Mutating a minibinder against a putative Bacillaceae endonuclease

The target is a putative endonuclease from Bacillaceae, possibly a single domain of it.

Target sequence: MKDAKHYVYMLQCGDGTFYIGYTPDIERRLTMHEKGKGAKYTRGRGPFRLVYKKAFSTKKEAMQAEYMMKKMGRKEKKALVDGNI

Starting binder sequence: SEAEEIIEIMKEMAKDNPKLRKFVDKLEEEVKKLRGKVDADELIEDFSDYMSIVMEEEEKKNQ

Folding the sequences together gives this model.
Amino acid sequence: MKDAKHYVYMLQCGDGTFYIGYTPDIERRLTMHEKGKGAKYTRGRGPFRLVYKKAFSTKKEAMQAEYMMKKMGRKEKKALVDGNI
Amino acid sequence: SEAEEIIEIMKEMAKDNPKLRKFVDKLEEEVKKLRGKVDADELIEDFSDYMSIVMEEEEKKNQ
């Protein structure tokens, strides 16, 4: 691939909470979360399951989508996961 | 620089949230100190982490 991808992703944490983040590299970022080196929010909340991801053409689009998704309530986040099945 | 462009996007996103804006100002200072030689993806990942903390606090307030 010539262009970097810009992903917004959602993890379901071990305690059932959802974490939404941005990364250009899903596998690298998941590994960081599993090692406890991802985000302060996710420390101690493992194990993690990737339940949603979406690629965007630009960092700006990804950042805007991430912001919108973080503002969603739990029911909306859960609907996003269920609709992705 | 790309880092400087990302900072401007963050400012717009944070314009109505004082906690987020204060964090963006801190990130902007870091970018200026390094003369824009900061990885844009790392900036976004750091901002993402802080947004999660702030928005969790805001969810409690909406009760």
């Amino acid at each position: 691939m010539k262009d970097a991808k810009h992903y917004v992703y959602m993890l379901q944490c071990g305690d059932g909470t959802f974490y939404i983040g941005y990364t250009p590299d899903i596998e690298r970022r998941l590994t960081m979360h599993e090692k406890g080196k991802g985000a302060k929010y996710t420390r101690g909340r493992g194990p993690f399951r990737l339940v949603y991801k979406k690629a965007f053409s630009t960092k700006k689009e990804a950042m805007q989508a991430e912001y919108m998704m973080k503002k969603m309530g739990r029911k909306e986040k859960k609907a996003l996961v269920d609709g992705n099945i | 620089s790309e880092a400087e462009e990302i900072i401007e996007i963050m400012k717009e996103m944070a314009k109505d949230n004082p906690k987020l804006r204060k964090f963006v100002d801190k990130l902007e200072e870091e970018v200026k100190k390094l003369r824009g030689k900061v990885d844009a993806d790392e900036l976004i990942e750091d901002f993402s982490d802080y947004m999660s903390i702030v928005m969790e606090e805001e969810e409690k307030k909406n009760q």

All structures and binding effects described here are computed predictions, not measurements.

How does the binder fare with A to Q at position 40 and I to W at position 44?

Prediction: Binding is impaired relative to the template, the best design so far and here the starting one. In the binder's third helix, W44 gains a hydrogen bond to target E66, but both positions largely lose their packing against target K59. Tryptophan may be too bulky here.

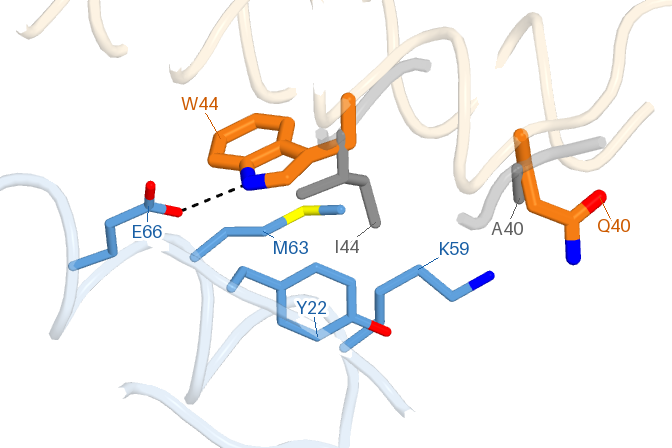
I to W at position 44 and A to Q at position 40 near target Y22, K59, M63 and E66, with old side chains gray, new ones orange and target residues blue. The close-ups each come from a single predicted structure, whose polar contacts are dashed; the text counts only contacts that most of the models share.

Is a variant with E to K at position 56 and E to Q at position 59 at least as good as the template?

Prediction: Yes, it matches the template, which stays. Binder K56 trades a salt bridge with target R45 for a like-charge approach, while Q59 gains hydrogen bonds to the target backbone at K70 and M72. These effects may cancel.

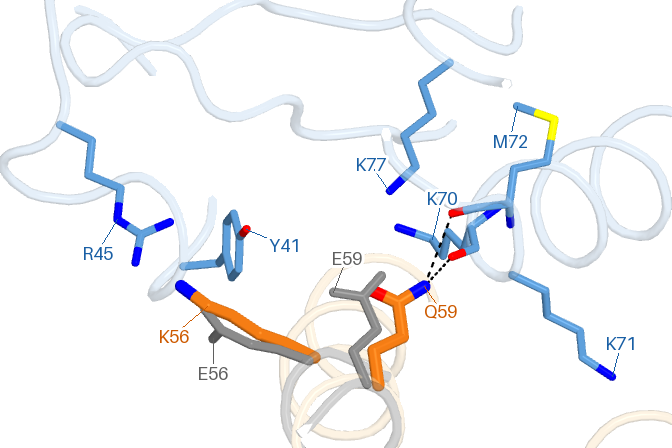
E to K at position 56 and E to Q at position 59 near target Y41, R45, K70 and M72.

Would M to L at position 13, N to R at position 17 and E to Y at position 45 improve our hit?

Prediction: Yes, and this variant becomes the template. Binder L13 adds packing on target Q64 and a backbone hydrogen bond to Y67, which the loop residue R17 also hydrogen-bonds. Binder Y45 gives up salt bridges with target R28 and R29 but packs along Y22, T23, P24 and R29. Any of these mutations could be responsible.

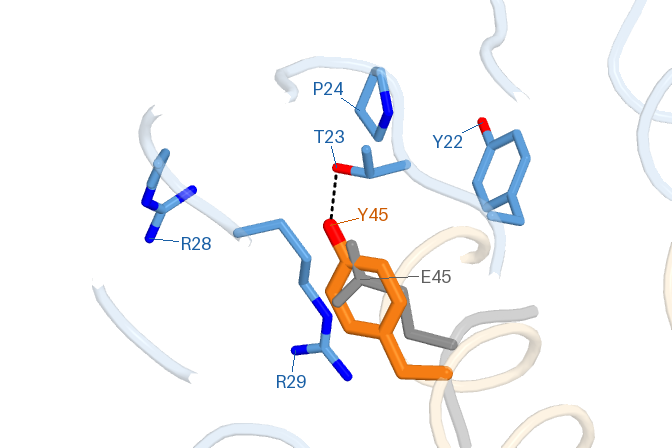
E to Y at position 45 near target Y22, T23, P24, R28 and R29.

Do Y to Q at position 45 and M to F at position 51 hurt binding?

Prediction: Yes, they do. Binder Q45 loses the ring's contacts with target T23 and P24, and F51 no longer packs on target E66. A flexible methionine may fit there better than a rigid ring.

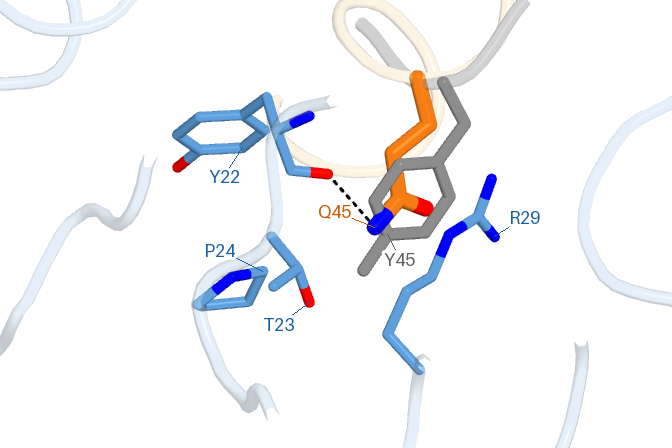
Y to Q at position 45 near target Y22, T23, P24 and R29.

Do I to S at position 9 and L to Q at position 20 make the association less stable?

Prediction: Yes, much less stable, with no reliable bound arrangement emerging. Binder I9 packs on target K60 and M63 in the template, whereas L20 only grazes Y67. Making both polar could remove interface packing or unsettle the binder's fold.

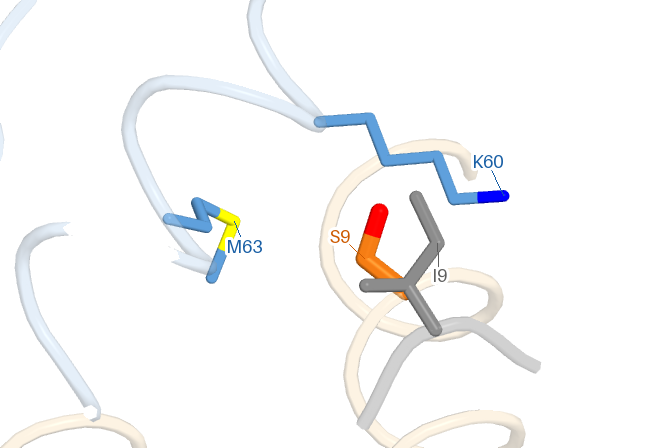
I to S at position 9 near target K60 and M63.

What follows from D to L at position 49, S to Y at position 52 and I to Y at position 53?

Prediction: Binding is greatly impaired. Binder D49 hydrogen-bonds to the target backbone at K40 and Y41, which a leucine side chain cannot do. Binder Y52 adds packing on target K70, apparently too little to compensate, and Y53 makes no lasting contact.

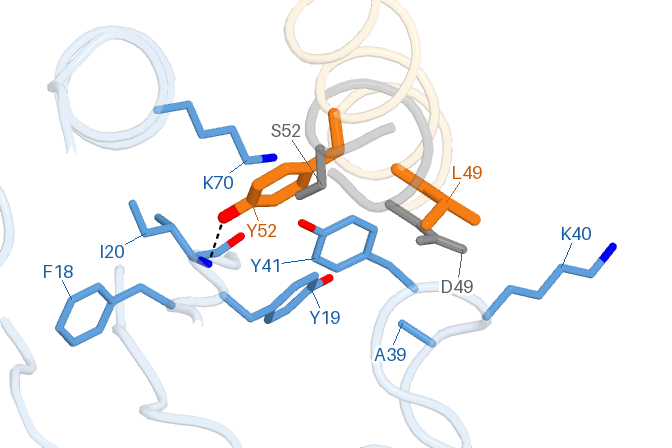
S to Y at position 52 and D to L at position 49 near target Y19, K40, Y41 and K70.

Does a variant with I to F at position 9 and M to F at position 55 measure up to the template?

Prediction: Yes, it roughly equals it, and the template stays. Each ring keeps its predecessor's partners: target K60 and M63 for F9, and target Y67, K70 and K71 for F55. Opposing effects could hide within this tie.

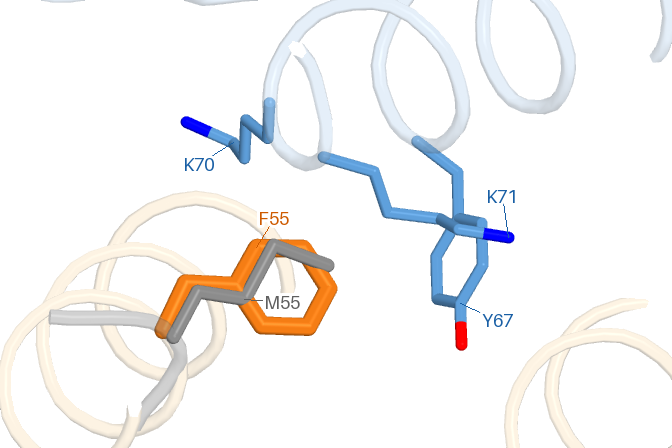
M to F at position 55 near target Y67, K70 and K71.

Would D to E at position 41, I to F at position 44 and E to P at position 56 be an upgrade?

Prediction: No, a setback. The longer binder E41 pairs with target R28, abandoning the hydrogen bond to Y22 and salt bridge with K59. Binder F44 keeps the same partners, while P56 loses target Y41 and may strain its helix.

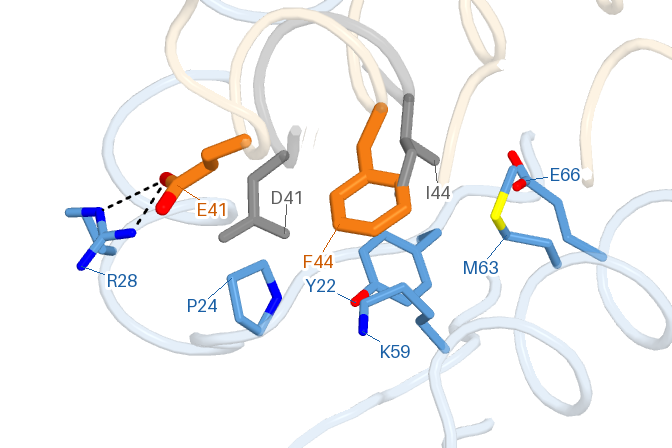
I to F at position 44 and D to E at position 41 near target Y22, R28, K59 and M63.

Do I to F at position 44 and M to L at position 51 harm binding?

Prediction: Yes, severely. Binder F44 shifts from target K59 to E66, L51 loses E66, and binder D41 loses its hydrogen bond to target Y22. The ring may displace its neighbours, though neither mutation is tested alone.

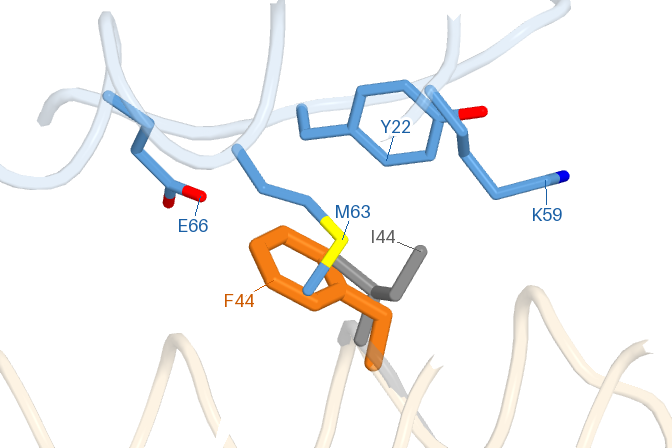
I to F at position 44 near target Y22, K59, M63 and E66.

Is the complex destabilised by M to F at position 10, R to N at position 17 and M to Q at position 55?

Prediction: Yes, it is less stable. Binder F10 still packs on target M63, but N17 loses the hydrogen bond to target Y67. Binder Q55 exchanges packing on target Y67, K70 and K71 for a hydrogen bond to the K70 backbone, probably a poor trade on this surface.

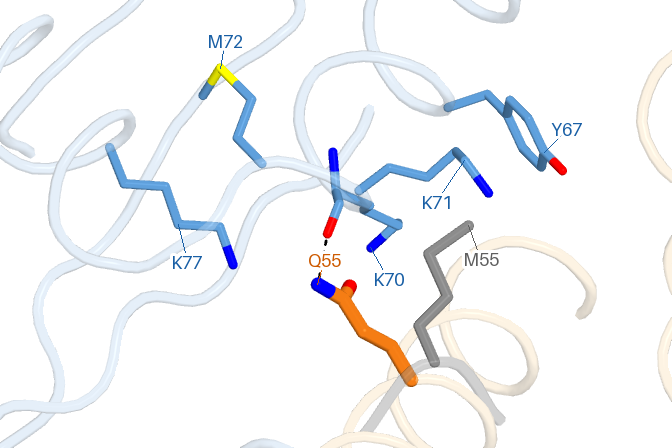
M to Q at position 55 near target Y67, K70 and K71.

How does binding respond to S to D at position 52 and M to F at position 55?

Prediction: Binding improves, and this variant becomes the template. Binder D52 gives up packing on target Y19 but forms a salt bridge with K70, to which binder S48 gains a hydrogen bond. Binder F55 covers target Y67, K70 and K71, as methionine did. The new charge pair is a plausible contributor, though the mutations share the credit.

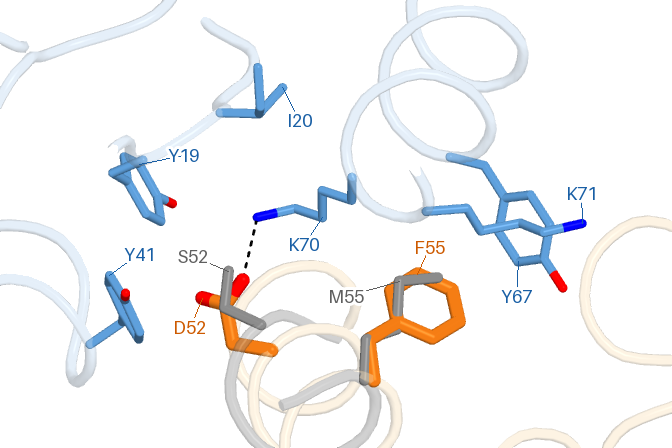
M to F at position 55 and S to D at position 52 near target Y41, Y67, K70 and K71.

Does a variant with I to F at position 9, M to T at position 10 and I to E at position 53 hold the template's level?

Prediction: No, it falls short. Binder F9 keeps its partners, and position 53 stays off the target. The short T10 scarcely reaches target M63, which may leave that hydrophobic side chain less covered.

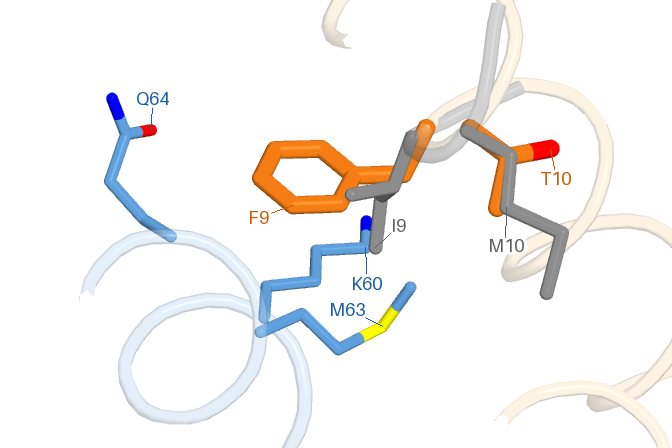
I to F at position 9 and M to T at position 10 near target K60, M63 and Q64.

Would M to V at position 51 and D to Q at position 52 give a better hit?

Prediction: No, a step back. The shorter binder V51 misses target E66. Neutral Q52 packs on target Y19 but offers K70 only a hydrogen bond, likely worth less than the salt bridge.

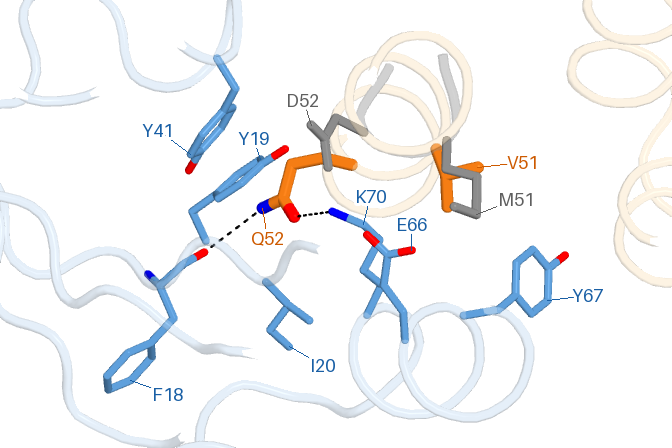
D to Q at position 52 and M to V at position 51 near target Y19, Y41, E66 and K70.

Do M to Q at position 51 and D to S at position 52 cost the binder anything?

Prediction: Yes, binding weakens. Again binder position 51 loses target E66, and position 52 trades its salt bridge with K70 for a hydrogen bond. The repetition suggests that at least one of these contacts matters.

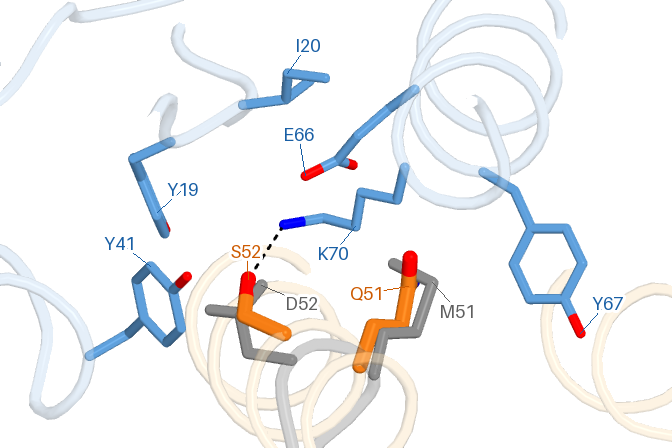
D to S at position 52 and M to Q at position 51 near target Y41, E66, Y67 and K70.

Do I to F at position 6 and L to F at position 13 loosen the association?

Prediction: Yes, greatly. Both rings keep their packing partners around target M63, but binder position 13 loses its backbone hydrogen bond to target Y67, and binder M51 loses E66. Crowding is possible, though the contacts hardly explain so large a drop.

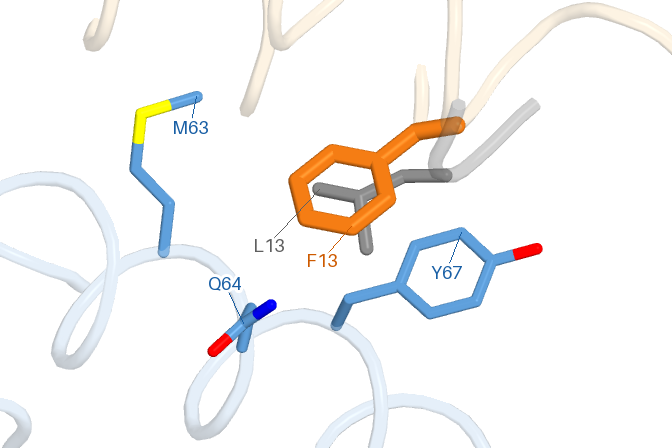
L to F at position 13 near target M63, Q64 and Y67.

What is the effect of E to D at position 2, R to E at position 17 and E to D at position 56?

Prediction: Binding is impaired. Binder E17 turns a like-charge approach to target K71 into a salt bridge but loses the hydrogen bond to Y67. The shorter D2 no longer reaches target K59, and D56 loses a marginal contact with target Y41.

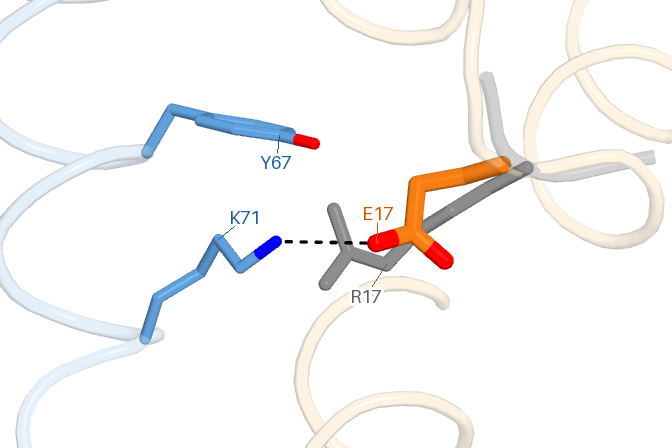
R to E at position 17 near target Y67 and K71.

Does a variant with I to M at position 9 and F to M at position 55 keep pace with the template?

Prediction: No, it falls far short. Binder M9 adds target Q64 and M55 keeps the ring's partners, while binder M51 loses target E66. These changes leave the size of the loss unexplained, especially as earlier templates also carry M55.

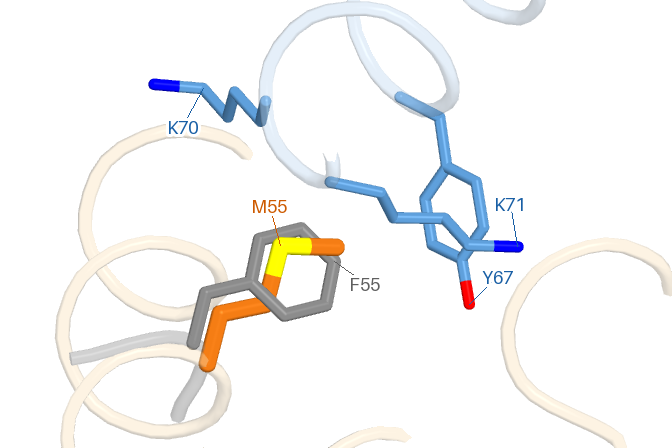
F to M at position 55 near target Y67, K70 and K71.

Would A to R at position 40 and Y to Q at position 45 advance the design?

Prediction: No, they set it back. Binder Q45 loses firm packing on target Y22 and R29, and R40 finds no partner. Binder D41 also loses its bonds to target Y22 and K59, perhaps because an arginine is unwelcome so near that lysine.

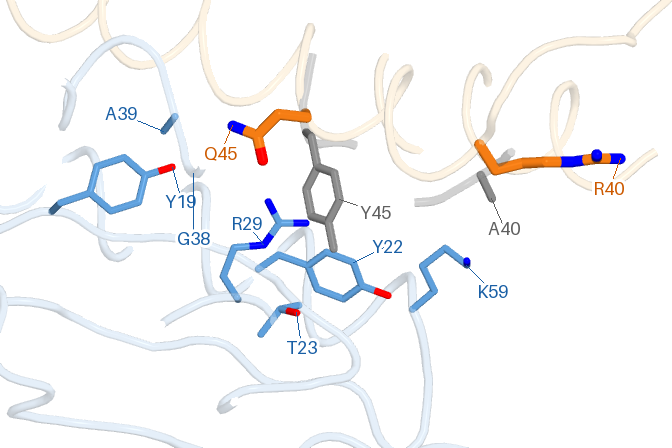
Y to Q at position 45 and A to R at position 40 near target Y22, R29 and K59.

Do R to E at position 17 and A to F at position 40 weaken binding?

Prediction: Yes, they do. Binder E17 again exchanges target Y67 for a salt bridge with K71. Binder F40 makes no lasting contact, and neighbouring D41 loses its salt bridge with target K59, suggesting that bulk at position 40 disturbs it.

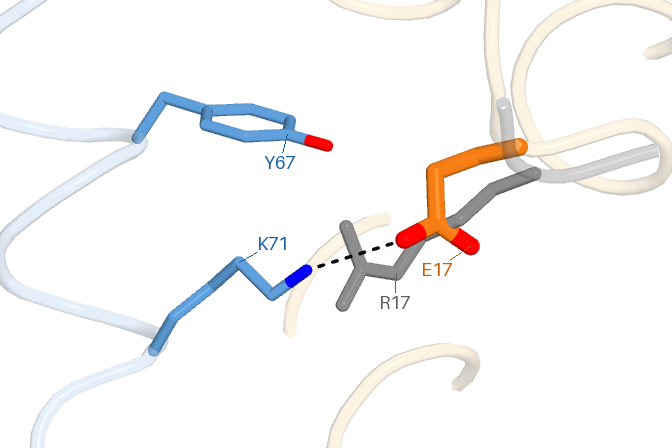
R to E at position 17 near target Y67 and K71.

The best design overall carries M to L at position 13, N to R at 17, E to Y at 45, S to D at 52 and M to F at 55. It is predicted to bind far better than the starting binder, with a confidently modelled interface.

Final binder sequence: SEAEEIIEIMKELAKDRPKLRKFVDKLEEEVKKLRGKVDADELIYDFSDYMDIVFEEEEKKNQ

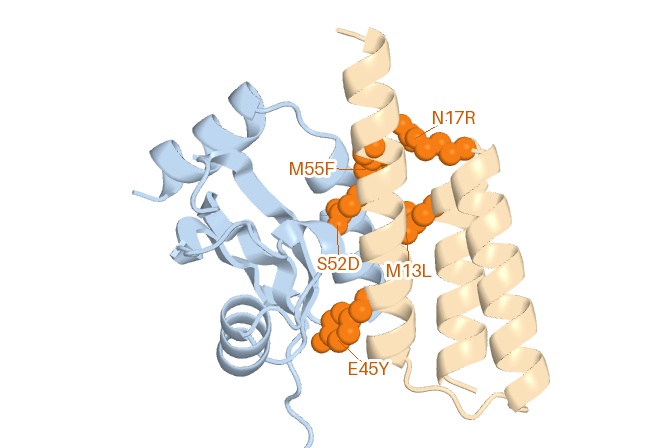
The whole final complex, with the target pale blue, the binder pale orange and side chains that differ from the start as orange spheres.

What does this target want from a binder? Mutations are always tested in groups, so single-position preferences remain inferences. The predictions favor hydrophobic cover of the target helix bearing M63 and Y67, supplied by binder I6, I9, M10, L13, I44, M51 and F55. They also favor tyrosine at binder position 45, against target Y22 and R29.

Around this packing, the predictions favor short polar side chains: binder D41 for target Y22 and K59, S48 for E66 and K70, D49 for the K40 backbone, and D52 for K70. The longer binder E2 and R17 reach target K59 and Y67, respectively.

They disfavor enlarging binder position 40, placing rings at 44 or at 6 and 13 together, replacing M51, and putting polar residues at 9, 10 or 55. A new salt bridge is no guarantee either: both variants with binder E17 gain one, yet both are predicted to bind less well.